# Replacements in a minibinder against a Lactobacillaceae DUF1257 protein

The target is a DUF1257 domain-containing protein from Lactobacillaceae.

Target sequence: MTTIASYEEIKKNYNQLVSEKYQLPDILKNDGQILVLDSDPIKITMDLQNGQVQSIQIHSSKDGDHAWDEVFEGFEQGMGWSSMNFYNAYRSAVTEHQTTVGKAHGIQAIHESPTANDLTVTISRI

Starting binder: EEIDLEDVDVDEDIELFLADGELGEDVRERIEEERDEFRRYFLEELRDYARRRPLTARSIRFLFIRAARRLQRDYERRRRR

Modelled complex:
Amino acid sequence: MTTIASYEEIKKNYNQLVSEKYQLPDILKNDGQILVLDSDPIKITMDLQNGQVQSIQIHSSKDGDHAWDEVFEGFEQGMGWSSMNFYNAYRSAVTEHQTTVGKAHGIQAIHESPTANDLTVTISRI
Amino acid sequence: EEIDLEDVDVDEDIELFLADGELGEDVRERIEEERDEFRRYFLEELRDYARRRPLTARSIRFLFIRAARRLQRDYERRRRR
């Protein structure tokens, strides 16, 4: 499994760009699946190994909400992942309710939206 | 690091980012077909962002992509008459 980046690097870059409500906290654990944000309508879970993030899972319970745009764009801008590929996958997932995949910058984002107001995006390094 | 808005060559950056293979052919063609409208969106994004945060190479690229998303949404809206 390929590492995305350290939690500290992600937190530093991302937190500069999002409102306090959606910022990532200091955490004590260096391993395991950790719920790092639970601020309606957004939940973020990260899989860590020795402080290194293996995957980022972002869930939104509200389609079209600005919280999704702020959070996802925060990762894109913070980590340098901006790409139309992610937007195209997002649009297809939320309109067609089929699993879609966007790839760019060595990053894969799997989008799953089985129903309205239920979007999960799982980010990992390719 | 920090780039002043007045030092951004918008047309040069558009050509640079259009050469980026990760846009996709359909997006690139749409930007070229509506170049003036896209340029306006991109400049608006740059100006609005610069009022609140310093510009960097990373943020300029992000704003280019955001402008491309706006153009795509407008295209889709026009097709749904």
């Amino acid at each position: 499994m390929t590492t995305i980046a350290s939690y500290e690097e992600i937190k530093k870059n991302y937190n500069q760009l999002v409102s306090e409500k959606y910022q990532l906290p200091d955490i004590l654990k260096n391993d395991g699946q950790i719920l790092v944000l639970d601020s309606d309508p957004i939940k973020i879970t990260m899989d860590l190994q020795n402080g290194q993030v293996q995957s980022i899972q972002i869930h939104s319970s509200k389609d079209g909400d600005h919280a999704w745009d702020e959070v996802f764009e925060g990762f894109e801008q913070g980590m340098g992942w901006s790409s139309m590929n992610f937007y195209n996958a997002y649009r297809s997932a939320v309109t067609e309710h089929q699993t879609t995949v966007g790839k760019a910058h060595g990053i894969q984002a799997i989008h799953e939206s089985p129903t309205a107001n239920d979007l999960t995006v799982t980010i990992s390094r390719i | 690091e920090e780039i002043d808005l007045e030092d951004v060559d918008v047309d040069e950056d558009i050509e640079l980012f259009l050469a980026d293979g990760e846009l996709g052919e359909d997006v690139r063609e749409r930007i070229e077909e509506e170049r003036d409208e896209f340029r306006r969106y991109f400049l608006e994004e740059l100006r609005d962002y610069a009022r609140r945060r310093p510009l960097t190479a990373r943020s300029i690229r992000f704003l280019f992509i955001r402008a491309a998303r706006r153009l795509q949404r407008d295209y889709e809206r026009r097709r749904r008459r």

Every structure and binding outcome here is a computational prediction, not a measurement.

## Design 1: R69L

Note: R69L is expected to weaken the complex with the target severely. In the starting binder, R69 on helix 4 forms salt bridges with target E73 and E76, hydrogen-bonds to the backbone of target S83, and rests against target M84 and Y87. With leucine, no reliable binding arrangement emerges. A short, branched side chain may fit poorly where a long, flexible one reaches across. The starting binder remains the incumbent, the best design so far.

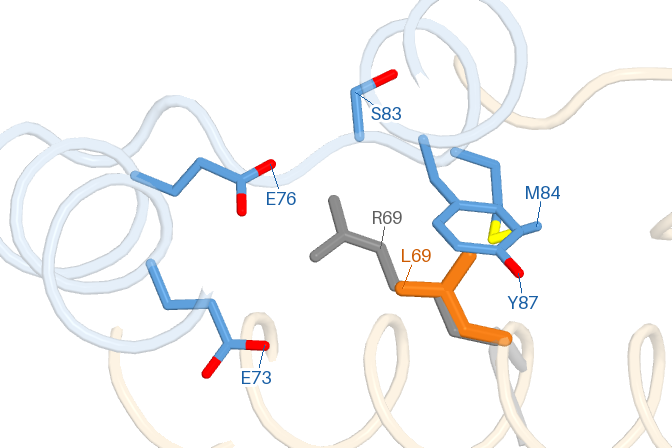
R69L laid onto the earlier design's pose, with the old side chain gray, the new one orange, and target E73, E76, S83, M84 and Y87 blue. Throughout, dashed lines are the polar contacts of just the one model drawn; the text follows the consensus of the predictions, so the two can differ.

## Design 2: V27A

Re: V27A on this binder, the prediction is tighter binding. Valine and alanine at this helix 2 position both touch target M84, and binder R73 gains contact with target Y87. The smaller side chain may let the helices settle better around the methionine. V27A is carried forward.

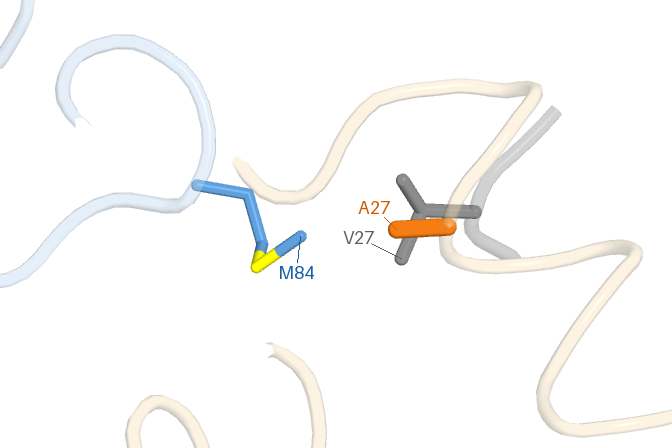
V27A beside target M84.

## Design 3: A27L

Following A27L, predicted binding is reduced. Leucine still meets target M84, but binder E22 loses contact with target A104, and binder Q72 with target Y87. A new hydrogen bond from binder E22 to target S83 and a salt bridge from binder R69 to target E73 do not compensate. Added bulk probably shifts the fit. The incumbent keeps A27.

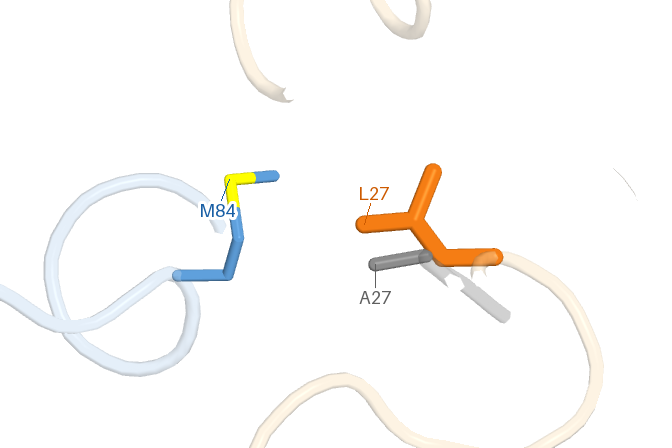
A27L beside target M84.

## Design 4: F17L

Assessed F17L. Predicted verdict: neutral. Neither side chain at this helix 1 position holds a steady target contact, and an added contact between binder E22 and target H105 brings no evident benefit. The incumbent stands.

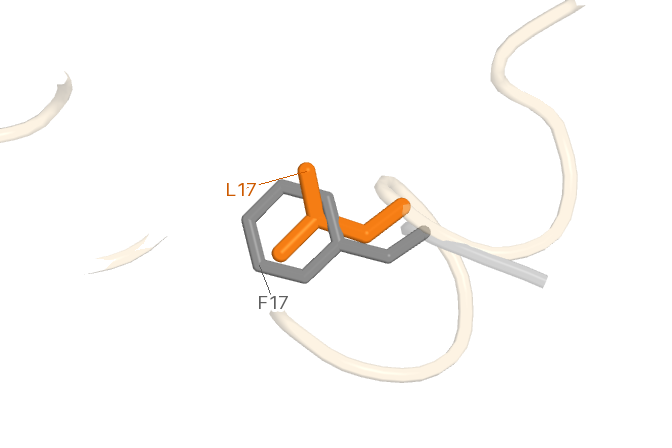
F17L, with no target residue close enough to draw.

## Design 5: R58F

Note: R58F is expected to weaken the complex greatly. Binder R58, on helix 4, hydrogen-bonds to the backbone of target G78 and lies against target G80. The phenylalanine design cannot be placed on the target with confidence, plausibly because the ring has no donor for a backbone carbonyl. R58 stays.

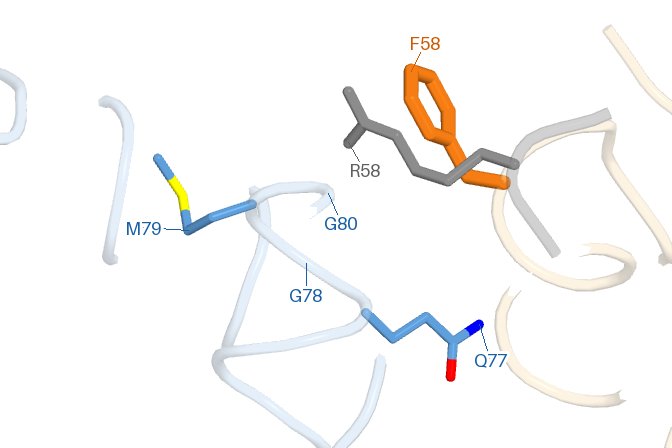
R58F with target Q77, G78, M79 and G80.

## Design 6: Y49R + R58K

Re: Y49R + R58K, the binder is predicted to hold the target far more loosely. On helix 3, R49 keeps a hydrogen bond to target Q77 but lacks the tyrosine's packing against it. Binder K58 loses the contacts with target G78 and G80, and binder R53 stops packing against target L17. New bonds from binder E22 to target S83 and binder R69 to target E73 do not offset this. This design alone cannot divide the blame, and neither replacement is kept.

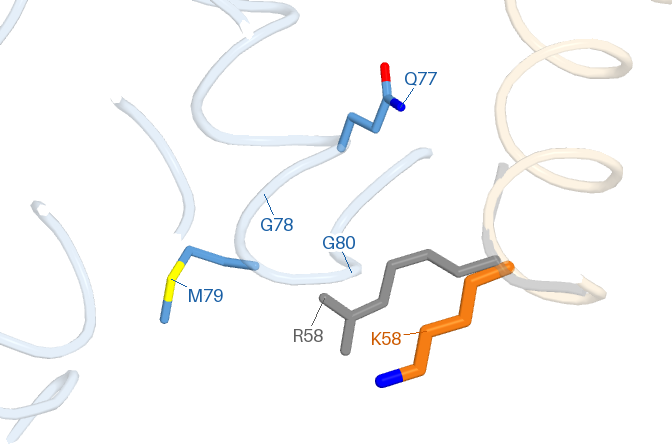
R58K, from Y49R + R58K, with target Q77, G78, M79 and G80.

## Design 7: S59A

Following S59A, modelled binding is essentially unaltered. Both residues only graze target Q77 from helix 4, so the hydroxyl seems to contribute little. Binder R53 loses a hydrogen bond to the backbone of target Q16, while binder E22 gains contact with target H105. The incumbent keeps S59.

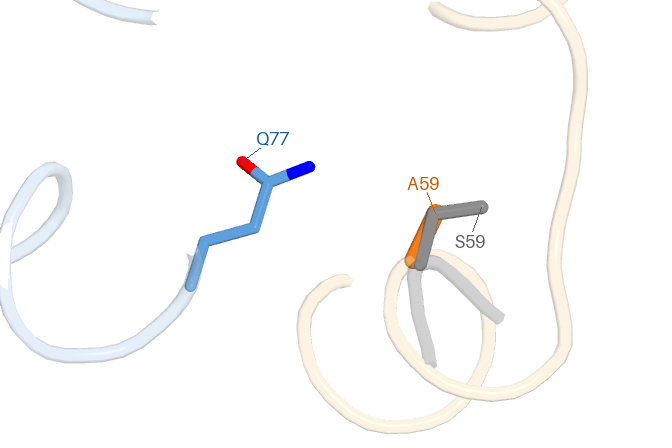
S59A near target Q77.

## Design 8: F62E

Assessed F62E. Predicted verdict: a heavy loss. The ring of binder F62, on helix 4, lies against target E73 and Q77, whereas the glutamate design finds no dependable pose. The likely causes are lost packing surface and a negative charge placed beside acidic target E73. F62 stays.

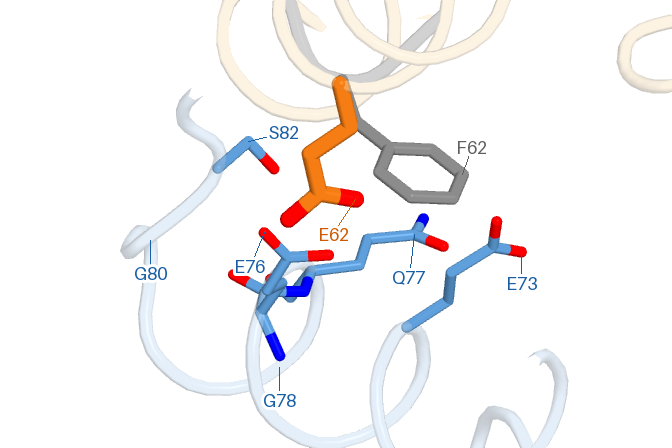
F62E laid onto the earlier design's pose, with target residues including E73, E76, Q77 and S82.

## Design 9: R66K

Note: R66K is expected to strengthen the complex. Arginine and lysine at this helix 4 position both form a salt bridge with target E73, so the contacts do not explain the gain. K66 joins A27 in the incumbent.

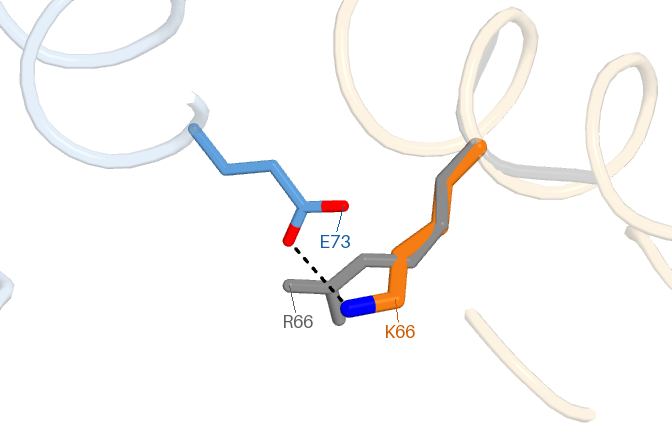
R66K beside target E73.

## Design 10: A27W

Re: A27W on this binder, the prediction is much looser binding. Tryptophan keeps the contact with target M84 and adds a hydrogen bond to target N88, while binder R69 gains a salt bridge with target E73. Extra contacts are evidently not enough. Alanine outperforms valine, leucine and tryptophan, which suggests that room here is limited. A27 stays.

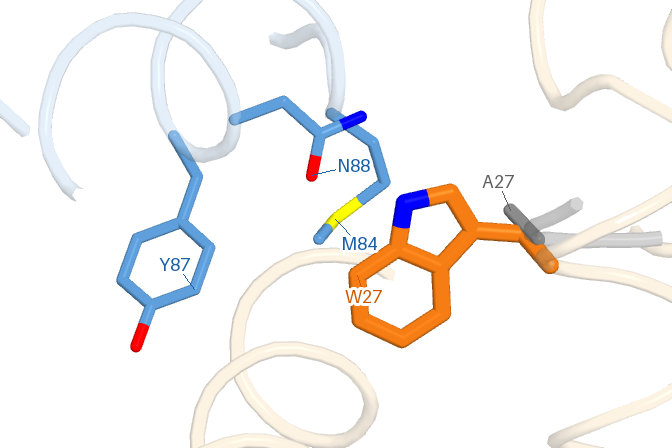
A27W with target M84, Y87 and N88.

## Design 11: E22P

Following E22P, computed binding is reduced. Binder E22, in a loop, hydrogen-bonds to the backbone of target H105. Proline instead sits against target S83 and H105 and makes a backbone-to-backbone hydrogen bond with target M84. Losing the carboxylate, or stiffening the loop, may cost more than these contacts return. The incumbent is unchanged.

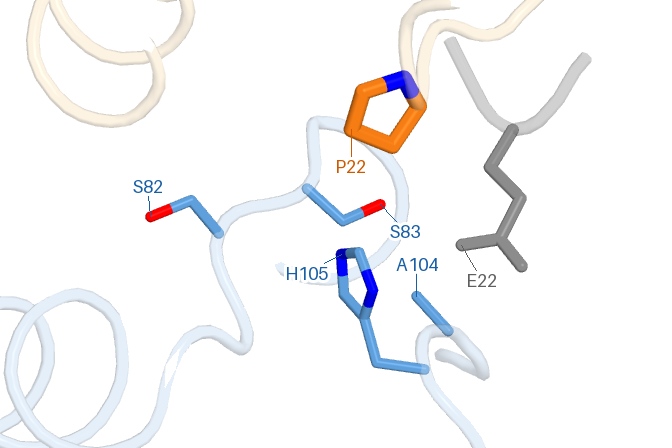
E22P with target S82, S83, A104 and H105.

## Design 12: R58K

Assessed R58K alone. Predicted verdict: a large loss. Lysine gives up the hydrogen bond to target G78 and only brushes target G80, and binder R53 loses its hydrogen bond to the backbone of target L17. Since the charge is preserved, arginine's reach and flat, donor-rich guanidinium group appear to be what matters. This replacement could by itself account for design 6. R58 stays.

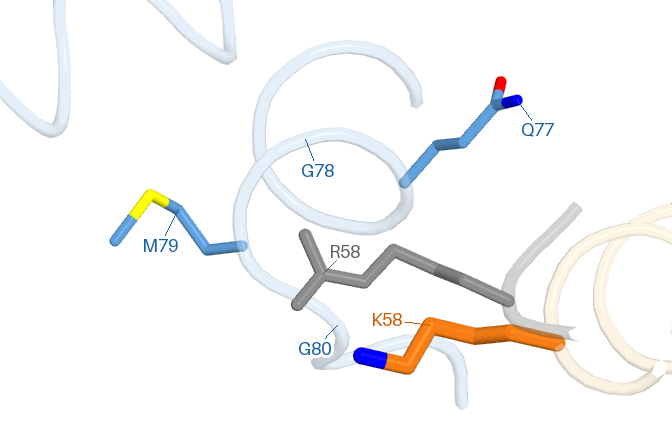
R58K with target Q77, G78, M79 and G80.

## Design 13: E22D

Note: E22D is expected to strengthen the complex. In place of glutamate's hydrogen bond to the target H105 backbone, aspartate nestles against target S83 and H105, hydrogen-bonds to that histidine, and bonds through its own backbone to target S83 and M84. Binder I65 loses contact with target M84. Proline makes similar packing and the same M84 bond, so the advantage probably lies in combining a close fit with a short polar side chain. D22 is carried forward.

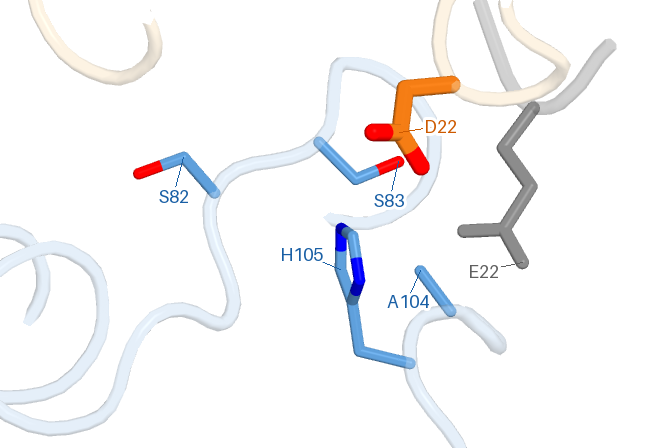
E22D with target S82, S83, A104 and H105.

## Design 14: Y49S

Re: Y49S, the binder is predicted to hold the target more tightly. Tyrosine packs against and hydrogen-bonds to target Q77, while serine has no lasting target contact. Binder F62 gains contact with target E76, so removing the bulky ring may let helix 4 seat better, though that link is uncertain. S49 enters the incumbent.

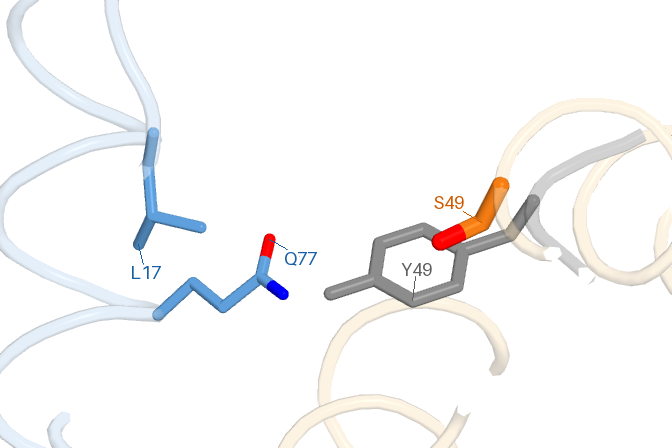
Y49S with target L17 and Q77.

## Design 15: R69M

Following R69M, predicted binding is about the same. Methionine drops the salt bridge with target E76 and the hydrogen bond to target S83, but keeps contact with target Y87 and adds target M84. A long, unbranched side chain can apparently trade polar bonds for nonpolar packing. The contrast with leucine suggests that shape matters more than charge, although design 1 has a different background sequence. The incumbent keeps R69.

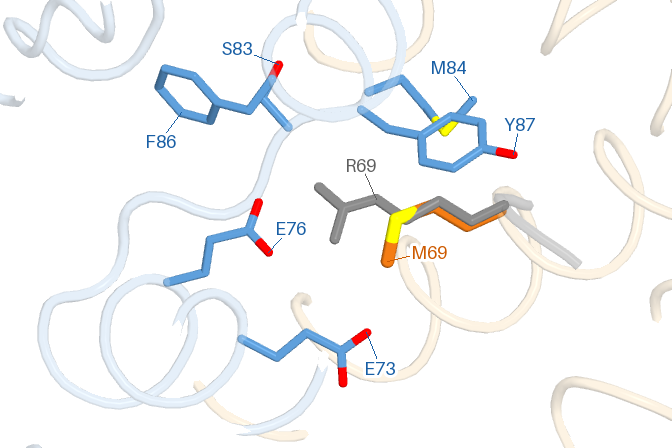
R69M with target E73, E76, S83, M84, F86 and Y87.

## Design 16: R35Y

Assessed R35Y. Predicted verdict: neutral. Neither residue at this helix 3 position engages the target consistently, which fits the lack of effect. The replacement is not kept.

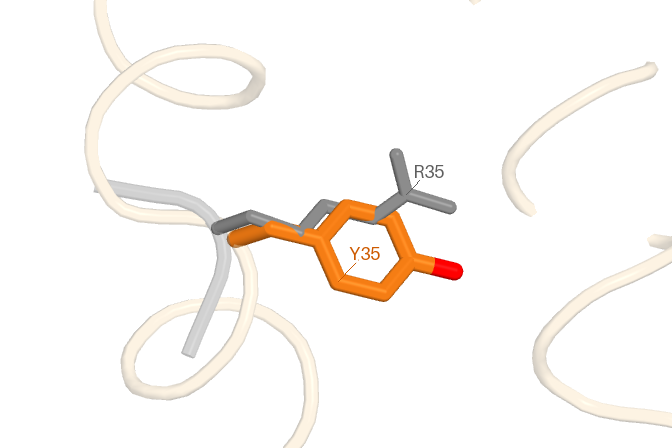
R35Y, with no target residue near enough to show.

## Design 17: R47E + R61K

Note: R47E + R61K is expected to strengthen the complex. Binder position 47, on helix 3, has no steady target contact before or after. On helix 4, R61 has none in the incumbent, and K61 only skims target S82 and H105. Binder D22 gains a hydrogen bond to target S83 and packing against target H105, while binder F62 loses contact with target E76. The benefit may be indirect and cannot be assigned to either replacement alone. Both are kept.

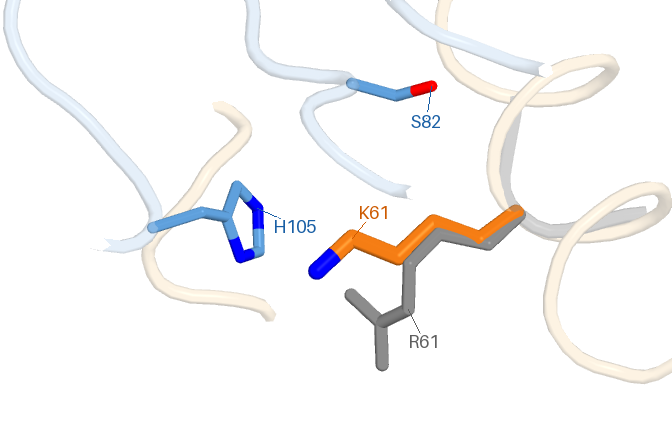
R61K, from R47E + R61K, with target S82 and H105.

## Final design: E22D + V27A + R47E + Y49S + R61K + R66K

Design 17 is the best overall. It is predicted to bind far better than the starting binder, and its interface is modelled with confidence.

Final binder: EEIDLEDVDVDEDIELFLADGDLGEDARERIEEERDEFRRYFLEELEDSARRRPLTARSIKFLFIKAARRLQRDYERRRRR

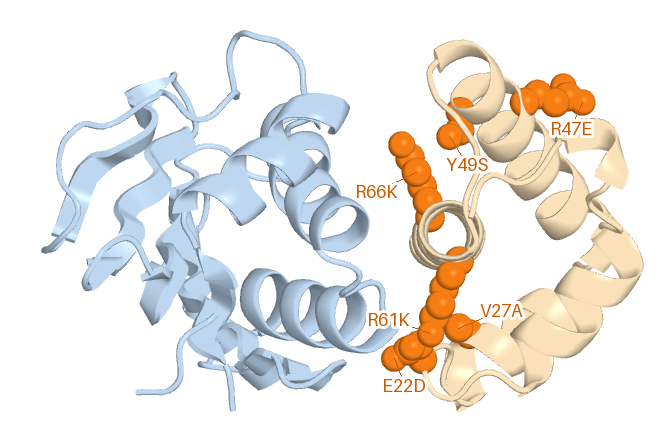
The final complex, with the target pale blue, the binder pale orange, and side chains that differ from the start as orange spheres.

## What this target wants from a binder

The predictions favor an interface carried mainly by binder helix 4. They call for arginine at 58 against target G78 and G80, and phenylalanine at 62 against target E73, Q77 and S82. Lysine is preferred to arginine at 66, opposite target E73. Position 69 suits a long, flexible side chain, arginine or methionine, that reaches target M84 and Y87. Binder R53, I65, Q72, R73 and E76 also make contacts, but their preferences are untested.

Elsewhere on the binder, the predictions favor small residues: aspartate at 22 beside target S83, M84 and H105, alanine at 27 against target M84, and serine at 49. Binder E47 and K61 are supported only as a pair.

The predictions argue against bulk at binder position 27, proline at 22, lysine or phenylalanine at 58, glutamate at 62, and leucine at 69.